A tyrosine on a β-strand, with a phenylalanine close by, marked the binding site on the target, a DUF4255 domain-containing protein from Pseudomonadota. All structures and effects described here came from computation, with variants judged by scoring their interfaces, and none was measured in an experiment.

Target sequence: MIDTALAFTRQVLEQYLVLHAQQEAGIAVLNGVVDFSGNMPPKNQNKIVITLVNLEYETNKQYYGGMQADGTQLSRINPSVFFNLDILISACFDSYSEALKLLTASISFFQNNVHFTRENSPTLPAGISALKFEIENSPSLKTHNLWTAMGAKYLPSIIYKIRHVAVQGEQIKSTAPMVANTTGHVQP

The 65-residue starting minibinder: GDDDDEEAARDRRARRILRAAFLDFARAMKRRRDAEGDPGAKQYYKITIFKENGKLRLLAFAFFS

A model of the two together, with the target as the first chain:
């Protein structure tokens, strides 16, 4: 689900850049910023590059699984796990003015498309009910540490957070007879 | 105390969940690269798991060879 969320993000950003920034297909790529030697990957040349840089576990929202009744049987469903993703949008262009132009267009896209739902985006990947994008507040020291850790020279870039990406639990087939719906509650 | 033990257990579970989710992501990305006809390309990741503002984070950097 994390990979399909990123693939969807690349696709919709690319469609916008093609239509509204007069770009060709292939302008947006999912990739790391540098290779192991610290060099620019050839695939990134003159591209908007989307990189997963942080995965955040949301501990307060992790119990959306449950029991599923199927006639006279109960099946356990593993709870979904929710993550917040930080994606780095980098403008990797030979021309600095082109880099700023394409980064600005990418920011405009996310400013106008902060919330994708099944209602407004039927092409959302299966298992994803919604995607919400927020600009990630990145203090200068945090941004410096990110680029230093990557071993890369700074590129024009911005970070967005994708909120509450669900990784659906596998349906577990632990068949048990239907239990009466009375659950004992222990009062606090 | 017992509260410290429970917190440590919860923390260990959360770190396992984060690491597993990232590994699933990394495998999915490899499958996508293989489907694009580049099966020899390898992607390496450096990851660090840390706690910030009460949330566990996995910082990941992708590299290609």

The binder's first helix lay across the target's Tyr57 and Phe83 and reached the target helix bearing Ile2, Asp3 and Leu6. Its second strand paired, backbone to backbone, with the target strand running from Val53 to Tyr57. Each variant was made from the baseline, meaning the best design up to that point, and compared with it.

The swap A62L was superior by the score and became the baseline. On the binder's second strand, Ala62 had only grazed the target's Gly32, Val33 and Val34, and leucine grazed Gly32 alone. The binder shifted, its Arg33 gaining a hydrogen bond to target Asn31 as its Phe64 drew back from that residue. The benefit may therefore have come from repositioning.

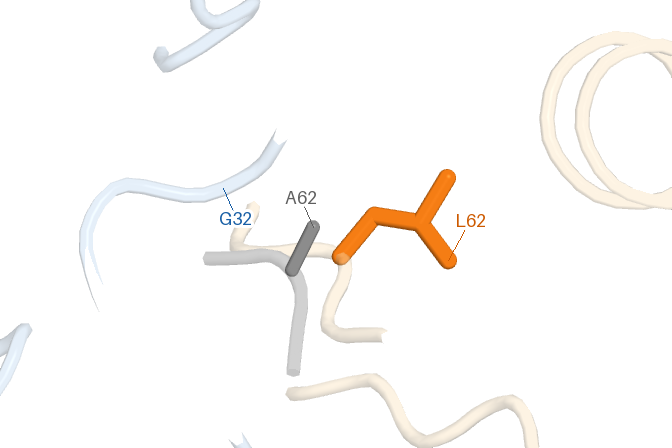
A62L beside target Gly32, with the old side chain in gray, the new one in orange and the target in blue. In every panel, a dashed line is a polar contact in that particular model; the text goes by what most predictions agree on, which may be fewer bonds.

F63L, at the next position, was inferior by the score and was dropped. The binder's Phe63 had rested against Val34, Asp35 and Phe36 in a target loop, whereas leucine reached only Val34 and Phe36. The broader ring probably covered this loop better, and a new backbone hydrogen bond from binder Leu58 to target Asn54 did not compensate.

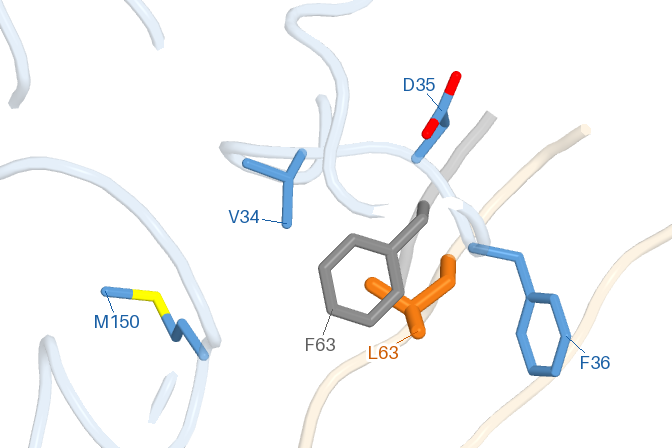
F63L with target Val34, Asp35, Phe36 and Met150.

By the score, R32Y was inferior to the baseline. Arg32, on the binder's helix, had formed a salt bridge with target Asp3, while tyrosine merely brushed target Leu30. Giving up a charge pair for so little packing was the likely cost.

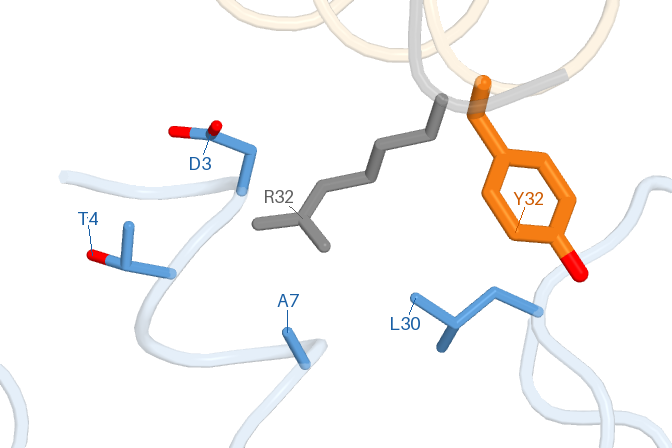
R32Y with target Asp3, Thr4, Ala7 and Leu30.

The variant I49F/A60S scored as superior, and both swaps joined A62L in the baseline. Binder position 49, on the first strand, had no lasting contact with the target before or after, and Ser60 kept alanine's backbone hydrogen bond to target Val53. Elsewhere, the binder's Arg13 gained a hydrogen bond to target Tyr57, and its Leu18 and Leu58 settled against target Glu56 and Leu55, respectively, while its Leu56 lost a backbone bond to Tyr57. The gain seemed indirect and could not be assigned to either swap.

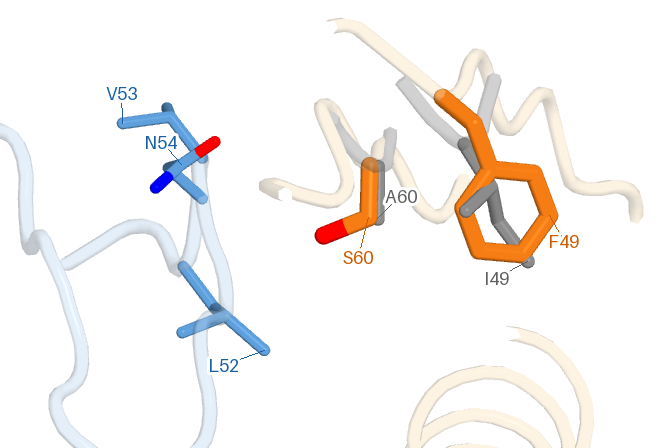
I49F/A60S with target Leu52, Val53 and Asn54.

A28Y/Y44L/L58I was far inferior by the score. In the baseline, the binder's Ala28 sat against target Asp3, its Tyr44 against Phe36, and its Leu58 against Leu55, with which it also paired through the backbone. The variant could not be placed reliably on the target, so there were no new contacts to show which swap did the harm.

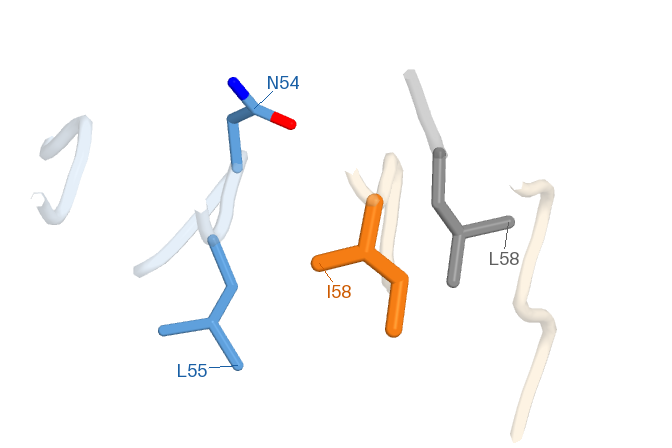
L58I with target Asn54 and Leu55.

F50Y/F64I came out about level with the baseline and was not carried forward. On the binder's first strand, Phe50 had hardly reached target Asn54 and Ser140, whereas tyrosine leaned on Asn54 and hydrogen-bonded to it. Binder position 64 remained at the fringe of the target's Asn31, Asp35 and Phe36. The added hydrogen bond brought no net gain in this pairing.

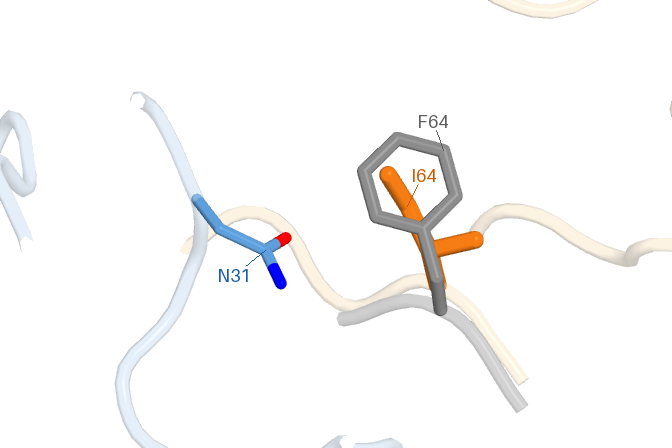
F64I beside target Asn31.

The three helix swaps R13S/F22Y/F25W made a variant far inferior by the score. The binder's Arg13 had hydrogen-bonded to target Tyr57, its Phe22 had lightly touched Leu55, and its Phe25 had nestled among Ile2, Asp3, Leu6 and Leu52. No dependable arrangement emerged for the new complex. Tryptophan may have been too large for that pocket, though the other swaps could also have been responsible.

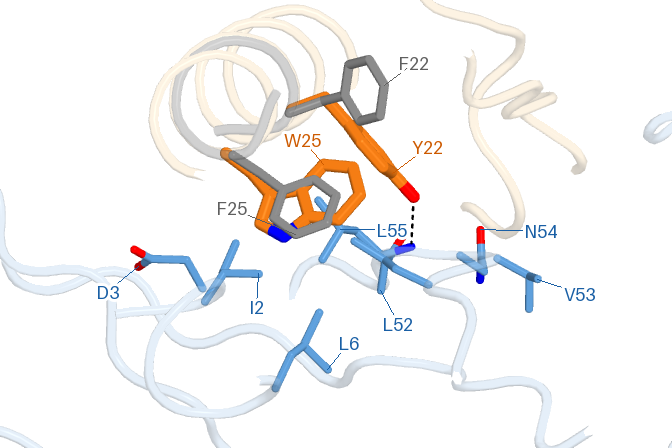
F22Y/F25W with target Ile2, Asp3, Leu6, Leu52 and Leu55.

With R33Y/S60F, the design was inferior by the score. The helix swap removed binder Arg33's hydrogen bond to target Asn31 and put no stable contact in its place. The binder's Phe60 kept the backbone bond to target Val53 and spread over Leu52 through Leu55. The binder moved, regaining its Leu56 backbone bond to target Tyr57 but losing the contacts of its Arg13 with Tyr57 and its Leu18 with Glu56. Extra packing at one position apparently did not offset the losses.

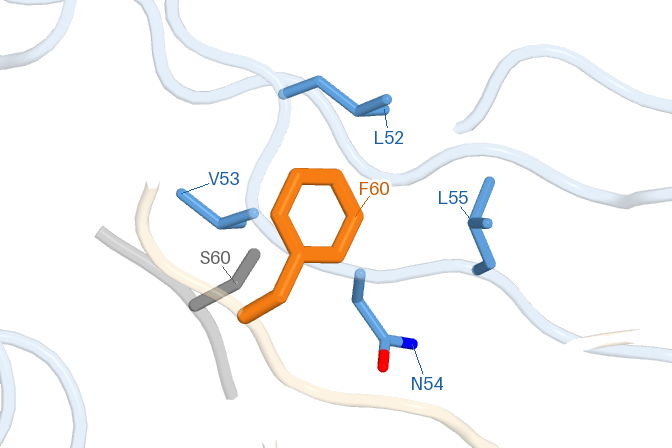
S60F with target Leu52, Val53, Asn54 and Leu55.

On its own, F25K was far inferior by the score. The binder's Phe25 had filled the largely hydrophobic pocket formed by target Ile2, Asp3, Leu6 and Leu52, and with lysine there the binder found no convincing position. Burying a charge in place of a ring was probably too costly, even with Asp3 nearby.

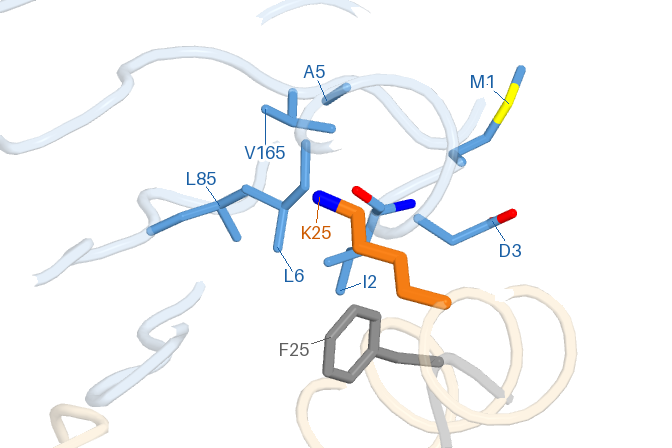
F25K, laid onto the earlier design's pose, with target Ile2, Asp3, Leu6 and Leu85.

The score placed I17Y/A21I as far inferior to the baseline. On the binder's helix, Ile17 had touched target Tyr57 and Phe83; tyrosine kept Phe83 but left Tyr57 for Leu74, Val81 and Ile172. Binder Ile21 added target Ile2 and Ile172 to alanine's contact with Phe83. Although the second strand also gained contacts, the binder's Arg13 lost target Tyr57 and its Leu18 lost Leu55 and Glu56. The bulkier pair may have pushed the helix away from the target strand.

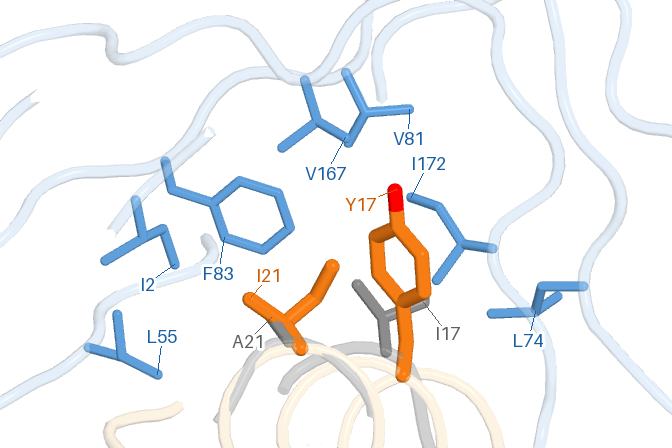
I17Y/A21I, with the old binder laid onto the new pose, beside target Ile2, Leu74, Val81, Phe83 and Ile172.

L18Y/F25L/E52Y proved far inferior by the score. The binder's Tyr18 kept leucine's partners and added a hydrogen bond to the backbone of target Tyr57. However, binder Leu25 fell short of target Leu52, which phenylalanine had reached, and replacing the binder's Glu52 removed hydrogen bonds to target Ser138 and Ser140. The binder shifted, and its Ala14 and Ser60 lost their hold on target Tyr57 and Val53, respectively. Any of these losses could have contributed.

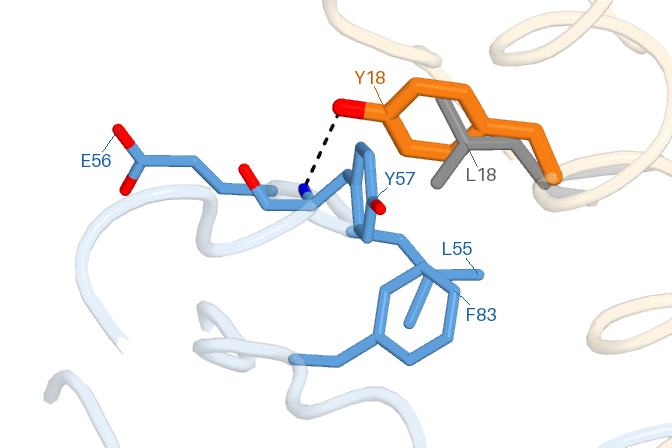
L18Y with target Leu55, Glu56, Tyr57 and Phe83.

The helix variant L18F/M29F scored as far inferior. The binder's Leu18 had fitted among target Leu55, Glu56, Tyr57 and Phe83, and its Met29 had lain against Leu30. Rigid rings may have fitted these spaces poorly, but the modelled complex was too uncertain to tell.

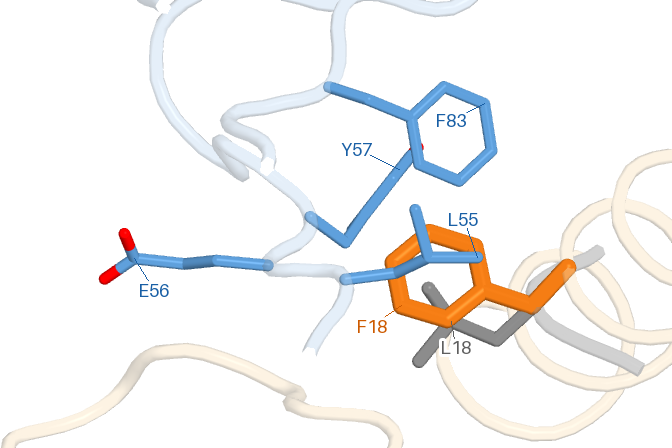
L18F with target Leu55, Glu56, Tyr57 and Phe83.

E52L/K55Y was inferior by the score. The binder's Glu52 had hydrogen-bonded to target Ser138 and Ser140, and its Lys55 had formed a salt bridge with target Glu56. Neither replacement kept a consistent contact, suggesting that this polar region had little to offer more hydrophobic side chains.

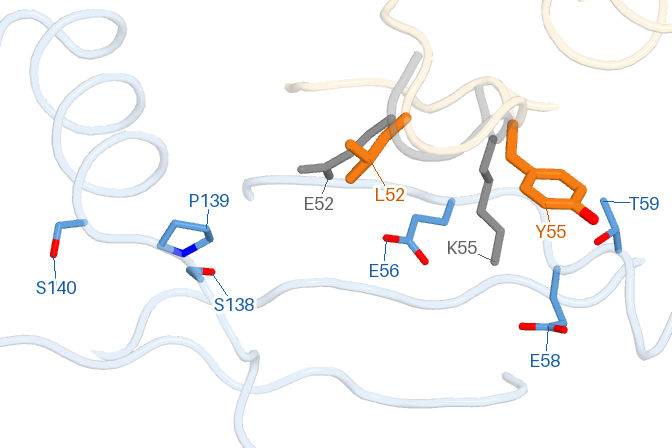
E52L/K55Y with target Glu56, Glu58, Ser138 and Ser140.

On the binder's second strand, R57Y/L59Y was far inferior by the score. The binder's Arg57 had formed salt bridges with target Glu56 and Asp86; tyrosine still lay against Asn54 and Glu56 but could form neither bridge. Binder position 59 traded a backbone hydrogen bond to target Asn54 for packing against it, and the binder moved. The lost positive charge was a plausible cause, though it was not tested alone.

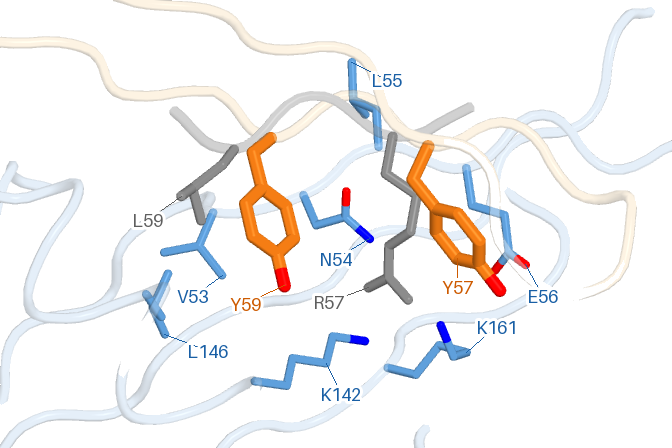
R57Y/L59Y with target Asn54, Glu56, Lys142 and Lys161.

R13K/L58Q gave a design inferior by the score. Lysine at binder position 13 kept the charge but not arginine's hydrogen bond to target Tyr57. The binder's Gln58 retained leucine's packing and backbone pairing with target Leu55 and added a backbone hydrogen bond to Asn54. The cost may have lain in the lost bond or in placing a polar amide against a leucine.

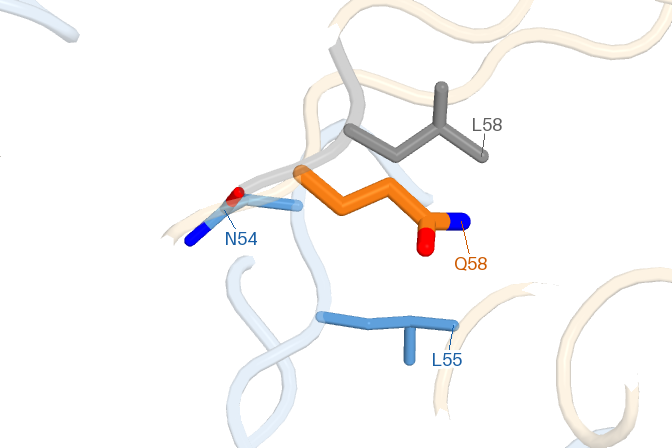
L58Q with target Asn54 and Leu55.

F25Y/F50Y/R57K was superior by the score and became the baseline. The binder's Tyr25 kept all of phenylalanine's pocket contacts, and its Tyr50 turned a glancing contact with target Asn54 into a hydrogen bond. Binder Lys57 held the salt bridge to target Glu56, gave up the one to Asp86, and avoided arginine's close approach to the like-charged Lys161. The binder shifted, and its Leu58 gained a backbone hydrogen bond to Asn54. No single swap could be credited, and F50Y had earlier made no net difference alongside F64I.

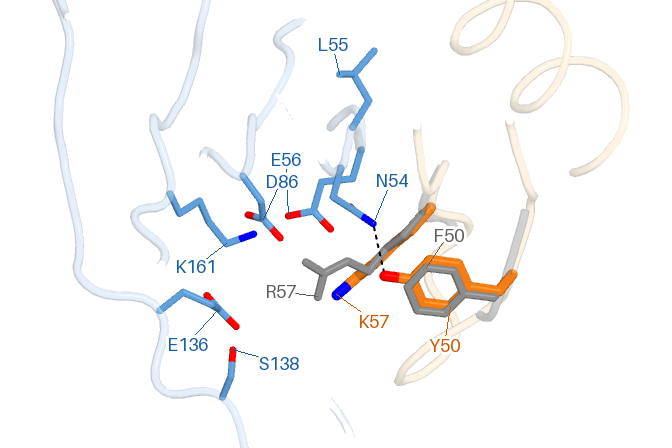
F50Y/R57K with target Asn54, Glu56, Asp86 and Lys161.

The best design overall carried F25Y/I49F/F50Y/R57K/A60S/A62L. It was far superior to the start by the score, and its interface was predicted with confidence.

Its sequence: GDDDDEEAARDRRARRILRAAFLDYARAMKRRRDAEGDPGAKQYYKITFYKENGKLKLLSFLFFS

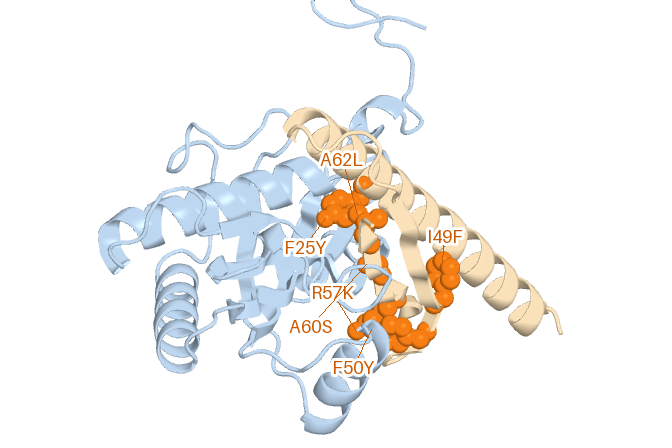
The whole final complex, with the target in pale blue, the binder in pale orange and the side chains that differ from the start as orange spheres.

Against this target, the predictions favored a binder strand paired through positions 58 and 60 with target Leu55 and Val53, alongside a closely fitting helix. On that helix they favored phenylalanine or tyrosine at position 25, in the pocket by target Ile2, Leu6 and Leu52, and the aliphatic Ala14, Ile17, Leu18 and Ala21 over target Tyr57 and Phe83. In the best design, the binder's aromatic Tyr44 and Phe63 covered the target loop around Phe36, and its Phe61 met target Leu146, Ala149 and Met150.

Around this core, the predictions favored matched polar partners: binder Arg32 for target Asp3, a positive side chain at binder position 57 for target Glu56, and binder Glu52, which ended up paired with target Lys142. They disfavored lysine at position 25, a smaller side chain at 63 and tyrosine in place of salt-bridging residues. Variants that added bulk at binder positions 17, 18, 21 or 28, or a ring at 60, also fared worse, although those swaps were only tried in combination.